# Designing a minibinder against the loops of an L,D-TPase domain

The surface in question is a patch of loops, rich in exposed rings and dotted with positive charge. It belongs to an L,D-TPase catalytic domain-containing protein from Verrucomicrobiota; enzymes of this family crosslink bacterial cell walls. Structures and binding outcomes here are all computed predictions, and nothing was measured.

Target sequence: MVVSTREQKLALLDRGNVMAIYPVSTSKFGLGDWPGSRFTPLGQLRIAEKIGDNALPGAVFKDRRRTGEIVLANSPGRDPIVTRILWLRGLEAQNANAFSRDIYIHGTPEEWKIGSPASYGCIRMRSGDIIQLYNVVGIGAEVTIVDTPLASAVPALVSAHSMSAANPAPFVMR

The patch runs from K28 to L31 and from W34 to F39, with Y120 nearby. F29, W34 and F39 supply broad nonpolar faces, K28 and R38 supply charge, and exposed backbone offers hydrogen-bonding partners.

The starting binder has 63 residues and meets this patch with two helices.

Starting design: MSRREREREARERREELRRNIRNYEEAVRELDGSDDLDDDDEEFLKDAPAMLKRFRKALREVQ

The predicted pose of the binder on its target:
């Protein structure tokens, strides 16, 4: 999958094909990997652990463990980690601290903030979206985080994919 | 490691550190201008001076 911090989007890929695009929220403080910085790391990572199998939407996690509490989307005054956790491990020097910094892709009850930088370092998703993502990705799945538009890192988006979707060409058209 | 490689790495590290400082200073200004801070924003503002000190020290120490 590819995460664009520029566009606040996550593209799910399968063998170069775009399977889905989800809005996300990454750090409002910036990009980098310094411990304590609250930055979102860049570069190549992988999913190291998956936490939250069969959890209900809004199931609260603390220290990566279910608390038993449910926080519904758009409940004011709280932003716990909810629903699912995909724990990232960096594969490069520029993101080597990601795992020890607890950089996740996770659910948030602050679903109105999705689509703009609003996190404290993690990649946040709506609960429905992260459930779909979680069900199709495995441990070891590649995660690339870039500070460019998705099209710069995902060639299939450059091939005028939106024009095909708006008016799918019949097989006889060239 | 060659001299050219060491100089390039030092230049890149300085650029990274300067960018980190700018990002932190901008975030502090934006939050200081806000009347609606949550607990995580307040904790960031509390931690920010120490984090900036670490970035600035590292910048001074680049070869």
């Amino acid at each position: 999958m590819v995460v664009s911090t520029r566009e606040q989007k996550l593209a799910l890929l399968d063998r170069g094909n775009v399977m889905a695009i989800y809005p996300v929220s990454t750090s409002k403080f910036g990009l980098g990997d310094w411990p304590g910085s609250r930055f979102t790391p860049l570069g190549q990572l992988r999913i190291a652990e998956k936490i939250g199998d069969n959890a209900l939407p809004g199931a609260v996690f603390k220290d990566r463990r279910r608390t038993g509490e449910i926080v519904l989307a758009n409940s004011p005054g709280r932003d716990p980690i909810v629903t699912r956790i995909l724990w990232l491990r960096g594969l490069e020097a520029q993101n080597a601290n990601a795992f020890s910094r607890d950089i996740y892709i996770h659910g948030t009850p602050e679903e109105w903030k999705i689509g703009s930088p609003a996190s404290y370092g993690c990649i946040r998703m709506r609960s429905g979206d992260i459930i779909q993502l979680y069900n199709v990705v495995g441990i070891g799945a590649e995660v690339t985080i870039v500070d460019t538009p998705l099209a710069s890192a995902v060639p299939a988006l450059v091939s005028a994919h939106s024009m095909s979707a708006a008016n799918p060409a019949p097989f006889v058209m060239r | 490691m060659s001299r050219r490689e060491r100089e390039r790495e030092a230049r890149e590290r300085r650029e990274e550190l300067r960018r980190n400082i700018r990002n932190y200073e901008e975030a502090v200004r934006e939050l200081d201008g806000s009347d609606d801070l949550d607990d995580d924003d307040e904790e960031f503002l509390k931690d920010a001076p120490a984090m900036l000190k670490r970035f600035r020290k590292a910048l001074r120490e680049v070869q």

On the binder's helix 1, N20 and Y24 lie against target F39, Y24 also hydrogen-bonds to the backbone of S37, and A27 touches F29. On helix 2, D41 pairs with K28 and D47 with R38, D40 and D41 meet Y120, and F44 covers F29 and R38. Further along, M51, F55 and A58 gather around W34. Each trial below is compared with the reference, meaning the best design at that point.

## 1. Trial 1: F44Y

Now, when it comes to F44Y, predicted binding to the target gets much worse, so the starting design remained the reference. F44, on helix 2, had rested against target F29 and R38. With tyrosine, the model found no dependable placement at the interface. The ring is kept, so the likely problem is the added hydroxyl, a polar group in a spot that had held a purely nonpolar side chain.

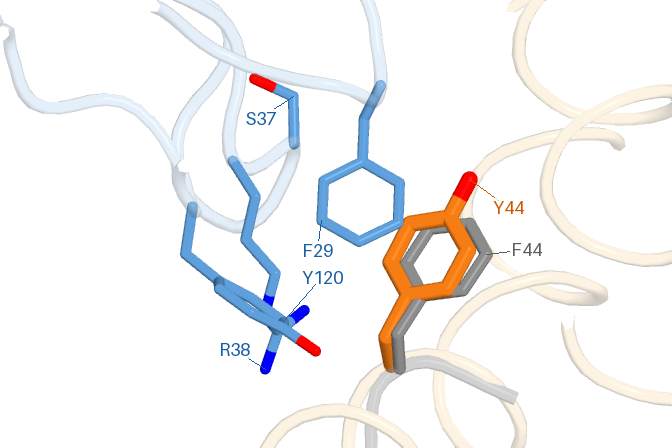
Close-up of F44Y, with the old side chain in gray, the new one in orange and target residues F29, S37, R38 and Y120 in blue. The close-ups each come from a single predicted structure, whose polar contacts are dashed; a bond that most other predictions lack is treated as absent in the text.

## 2. Trial 2: F55R

Binding-wise, the F55R variant is predicted to be severely impaired, and the reference did not change. F55 sits further along helix 2, where its ring met target W34 and F39. Arginine there left the complex without a trustworthy pose. A plausible reason is that a charged side chain is a poor substitute for a nonpolar one between two aromatic residues.

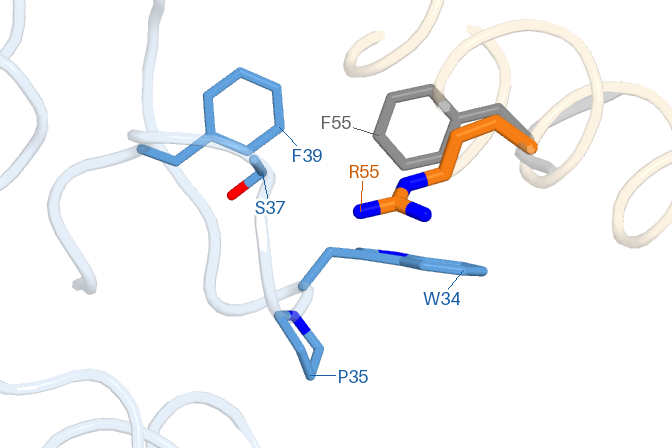
Close-up of F55R, the variant laid onto the earlier design's pose, with target residues W34, P35, S37 and F39.

## 3. Trial 3: Y24D + A27G

With Y24D + A27G, binding comes out far weaker than for the reference, by prediction, and neither replacement was kept. Both residues are on helix 1. Y24 had touched target S37 and F39 and hydrogen-bonded to the S37 backbone, while A27 had touched F29. No reliable pose emerged for the pair. Losing the tyrosine ring beside F39 may have hurt, but the trial cannot separate the two changes.

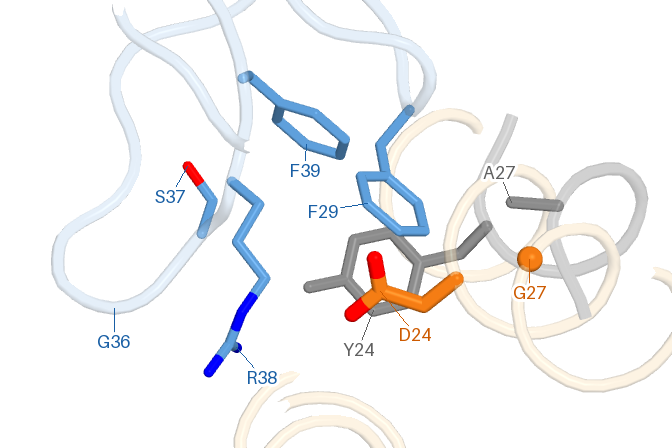
Close-up of Y24D + A27G, with target residues F29, G36, S37, R38 and F39.

## 4. Trial 4: L17Y + N23Q + M51L

Here L17Y + N23Q + M51L lowers predicted binding, and the starting design stayed in place. On helix 1, Y17 gained contact with target W34, and Q23 reached G30 and hydrogen-bonded to the backbone of L31. On helix 2, however, L51 gave up W34 and S37 for G36. Elsewhere, Y24 lost its hydrogen bond to S37, F55 lost F39 and A58 lost W34. The new contacts perhaps came at the expense of established ones, though no single replacement can be blamed.

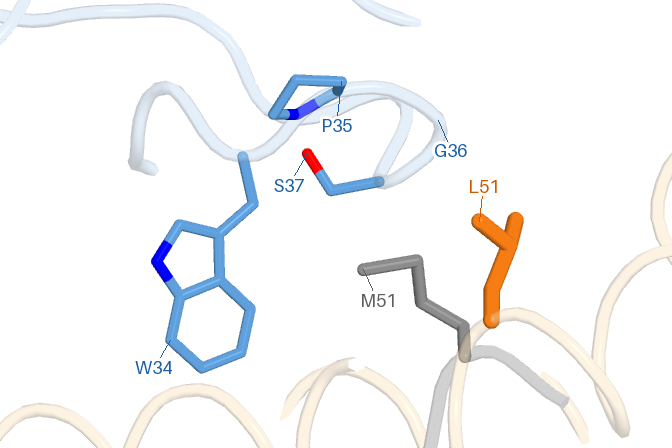
Close-up of M51L, with target residues W34, P35, G36 and S37.

## 5. Trial 5: E42K + F55I

Now, when it comes to E42K + F55I, predicted binding to the target gets much better, and this pair became the new reference. Position 42 had no steady contact with the target before or after. I55 touched target W34 and F39 more lightly than the phenylalanine had, while F44 gained contact with Y120. These contacts do not explain so large a gain, and the two replacements were not tested apart. Isoleucine does at least keep position 55 nonpolar.

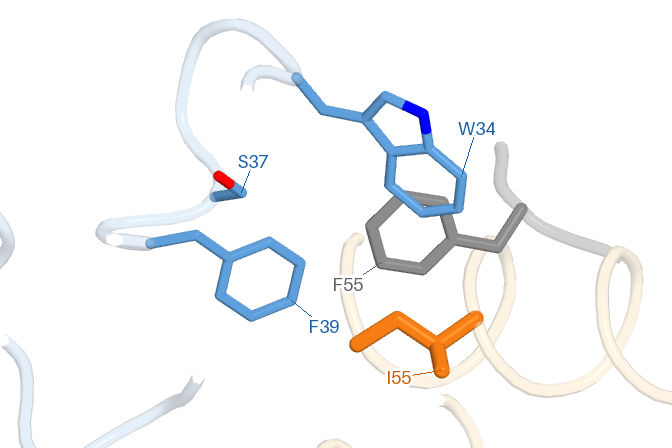
Close-up of F55I, with target residues W34, S37 and F39.

## 6. Trial 6: A27G

Binding-wise, the A27G variant is predicted to be improved, and it was carried forward as the reference. Glycine has no side chain, and contact with target F29 thinned. Nearby on helix 1, N20 gained a hydrogen bond to the backbone of target L31, and R19 formed a salt bridge with D147, although it also came near the like-charged R6. Contacts from D40, D41 and F44 to Y120 disappeared. The smaller residue may have let helix 1 settle differently against the loop.

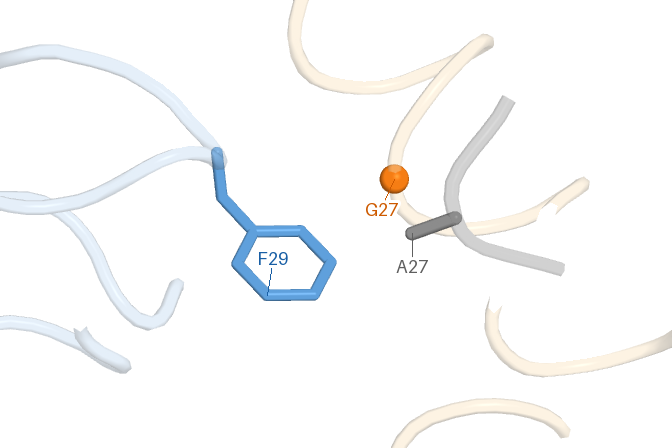
Close-up of A27G, with target residue F29.

## 7. Trial 7: R54Y

With R54Y, binding comes out weaker than for the reference in the prediction, so R54 was retained. In the reference, this helix 2 arginine lay against target W34. Tyrosine, despite its ring, made only slight contact there. The loss of that contact is the likeliest reason for the decline.

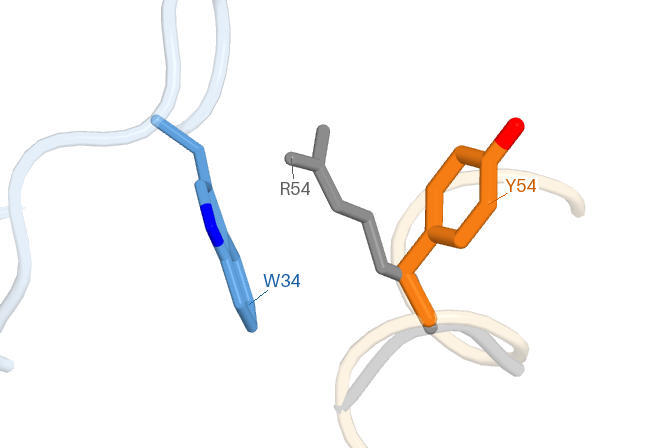
Close-up of R54Y, with target residue W34.

## 8. Trial 8: N20L

Here N20L lowers predicted binding sharply, and the reference held. N20, on helix 1, had touched target G30 and L31, and its side chain had hydrogen-bonded to the L31 backbone. The leucine variant gave no pose worth trusting. Leucine's side chain cannot form a hydrogen bond, which probably matters beside exposed backbone.

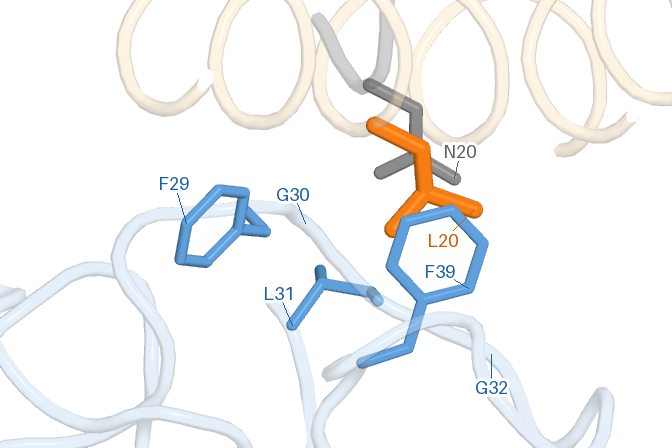
Close-up of N20L, the variant laid onto the earlier design's pose, with target residues F29, G30, L31, G32 and F39.

## 9. Trial 9: N23V + Y24M + F44Q

Now, when it comes to N23V + Y24M + F44Q, predicted binding to the target gets much worse, and all three were dropped. Each original residue had touched target F29: N23 and Y24 from helix 1, F44 from helix 2. Y24 also met F39 and F44 met R38. The variant's placement could not be modelled with confidence. Two aromatic rings vanished at once around F29, a reasonable suspect, but the shares of blame are unknown.

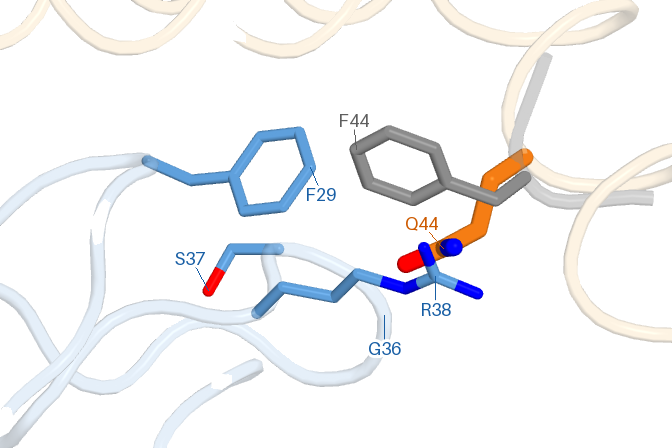
Close-up of F44Q, the variant laid onto the earlier design's pose, with target residues F29, G36, S37 and R38.

## 10. Trial 10: N20M + M51F + R54L

Binding-wise, the N20M + M51F + R54L variant is predicted to be severely impaired, leaving the reference as it was. M20 touched target F39 but lost G30, L31 and the hydrogen bond to the L31 backbone. F51 moved from W34 onto P35 and G36 while keeping S37, and L54 still met W34. R19 lost its salt bridge with D147. The missing polar contacts on helix 1 may have contributed, but the three replacements came together.

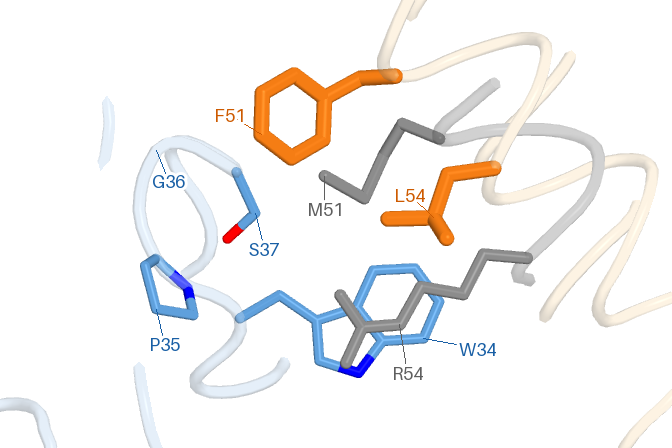
Close-up of M51F + R54L, with target residues W34, P35, G36 and S37.

## 11. Trial 11: Y24D + I55L

With Y24D + I55L, binding comes out far weaker than for the reference, again by prediction, and both original residues stayed. Y24 had leaned on target F29 and F39, with its backbone bonded to that of F29; I55 had met W34 and F39. No firm pose resulted. Aspartate puts a negative charge where an aromatic ring had been, a likely handicap, though the change at position 55 may also have counted.

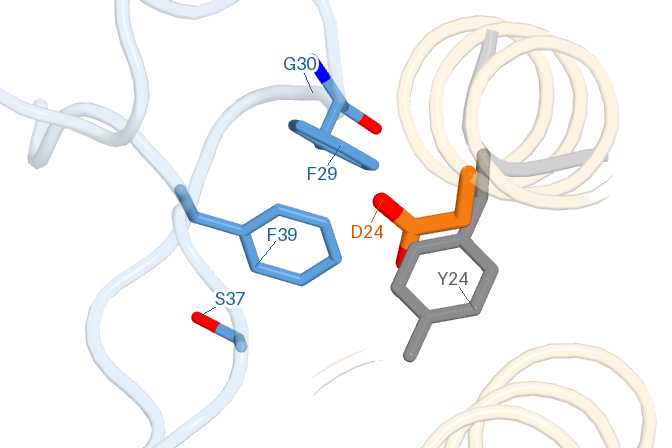
Close-up of Y24D, the variant laid onto the earlier design's pose, with target residues F29, G30, S37 and F39.

## 12. Trial 12: G27N + M51Q + I55V

Here G27N + M51Q + I55V lowers predicted binding by a wide margin, and the reference was unchanged. G27 had only brushed target F29, while M51 lay on W34 and S37, and I55 on W34 and F39. The modelled interface was too uncertain to interpret. Glutamine is more polar than methionine and may suit W34 less well, but nothing here singles it out.

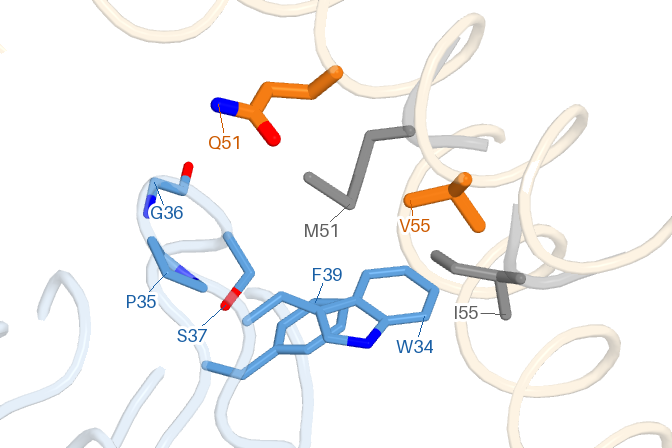
Close-up of M51Q + I55V, with target residues W34, P35, G36, S37 and F39.

## 13. Trial 13: E16V + R19F + D41N

Now, when it comes to E16V + R19F + D41N, predicted binding to the target gets better, and the trio entered the reference. On helix 1, V16 and F19 both came to rest on target L31. R19's salt bridge with D147 was given up, along with its closeness to R6. On helix 2, D41's salt bridge with R38 became a hydrogen bond from N41. Two nonpolar side chains meeting a leucine is a sensible explanation, though the three effects remain entangled.

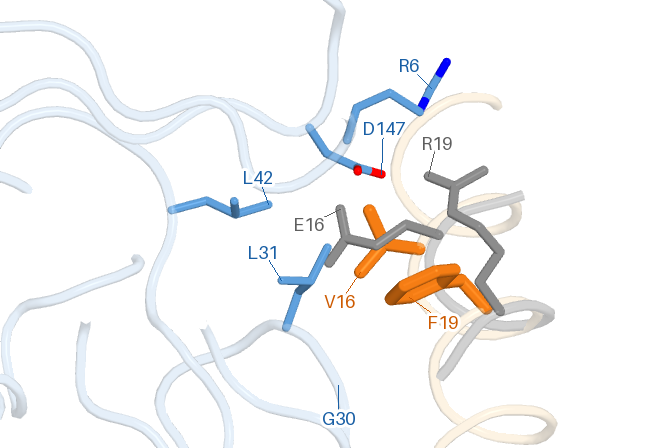
Close-up of E16V + R19F, with target residues R6, G30, L31, L42 and D147.

## 14. Trial 14: V16Y + F44M + A58L

Binding-wise, the V16Y + F44M + A58L variant is predicted to be severely impaired, so none was adopted. Yet Y16 kept target L31 and added hydrogen bonds to the backbone of L31 and G32, M44 still touched F29 and R38, and L58 still touched W34. The contacts do not account for the drop.

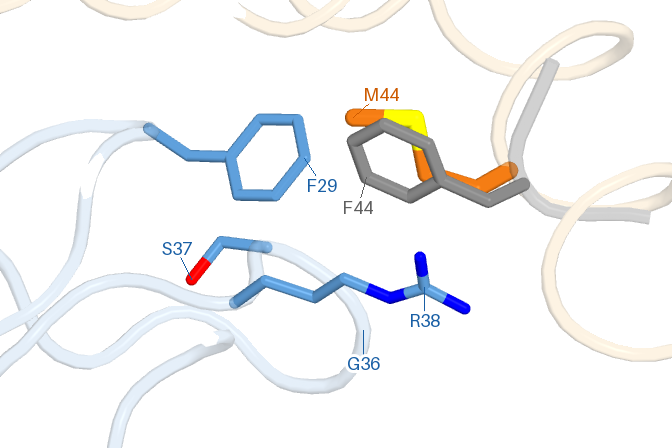
Close-up of F44M, with target residues F29, G36, S37 and R38.

## 15. Trial 15: L31I + I55D

With L31I + I55D, binding comes out far weaker than for the reference, as predicted, and the reference stood. The binder's own L31, on helix 1, had touched target F29, and I55 had met W34 and F39. The model could not settle on a pose. A negative charge facing those two aromatic residues is the more obvious liability, but L31I was not tested alone.

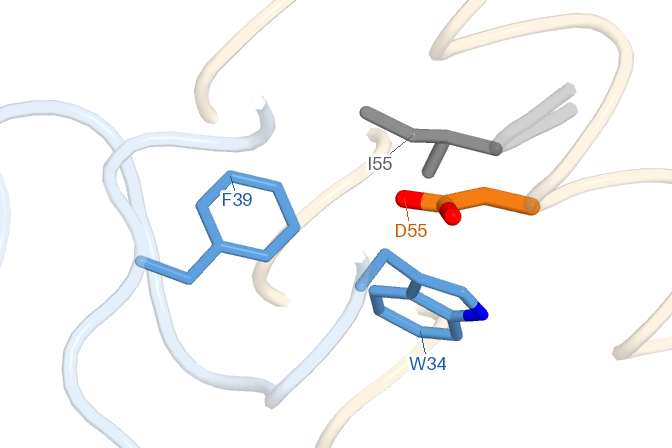
Close-up of I55D, with target residues W34 and F39.

## 16. Trial 16: F44D

Here F44D lowers predicted binding drastically, and F44 was kept. The binder shifted on the target. D44 lost F29, touching Y120 instead and forming a hydrogen bond from its backbone to R38. Y24's backbone bond with F29 and N41's bond to R38 also went. A small, charged side chain probably cannot replace the broad nonpolar contact of phenylalanine.

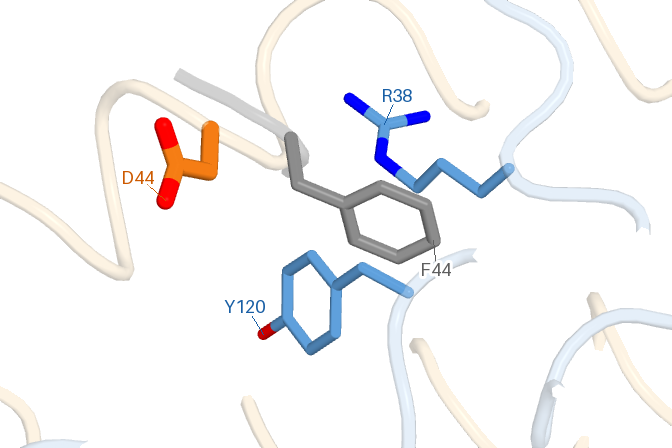
Close-up of F44D, the old binder laid onto the new pose, with target residues R38 and Y120.

## The final design

The best design was the one reached in trial 13, carrying E16V, R19F, A27G, D41N, E42K and F55I. Its binding is predicted to be far stronger than the starting design's.

Final design: MSRREREREARERREVLRFNIRNYEEGVRELDGSDDLDDDNKEFLKDAPAMLKRIRKALREVQ

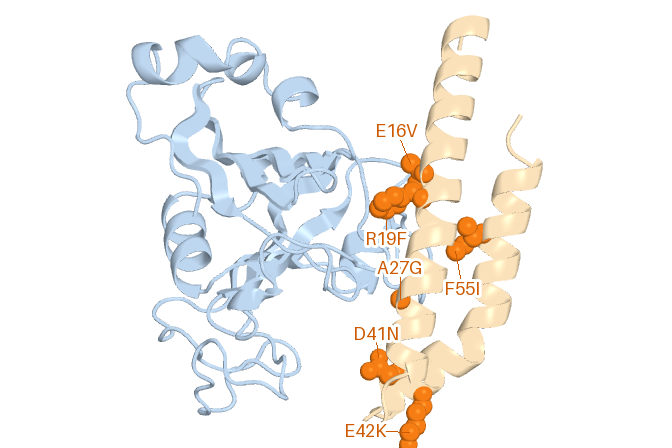
The whole final complex, with the target in pale blue, the binder in pale orange and the side chains that differ from the start as orange spheres.

## What this target wants from a binder

The predictions favor nonpolar contact with the target's rings, supported by a few well-placed polar groups. Position 44 gives the clearest lesson: keep phenylalanine against F29 and R38. Tyrosine and aspartate each failed there alone, and glutamine and methionine fared badly in company.

Position 55, facing W34 and F39, favors a nonpolar side chain. Arginine alone was strongly disfavored. Isoleucine came in with a large gain, shared with E42K, while leucine, valine and aspartate appeared only in losing combinations. Beside W34, R54 is worth keeping over tyrosine, and M51 never gave way to a better-scoring combination.

On helix 1, position 20 wants asparagine, whose side chain can bond to the L31 backbone; leucine alone was much worse. Glycine suits position 27. Y24 looks valuable near F29 and F39, though its replacements were always tested with others. Valine at 16 and phenylalanine at 19 offer nonpolar cover for target L31, with credit shared between them and D41N.

Above all, avoid placing charge against F29, W34 and F39, and do not judge a variant by its contacts alone: some kept or gained them and were still predicted to bind worse.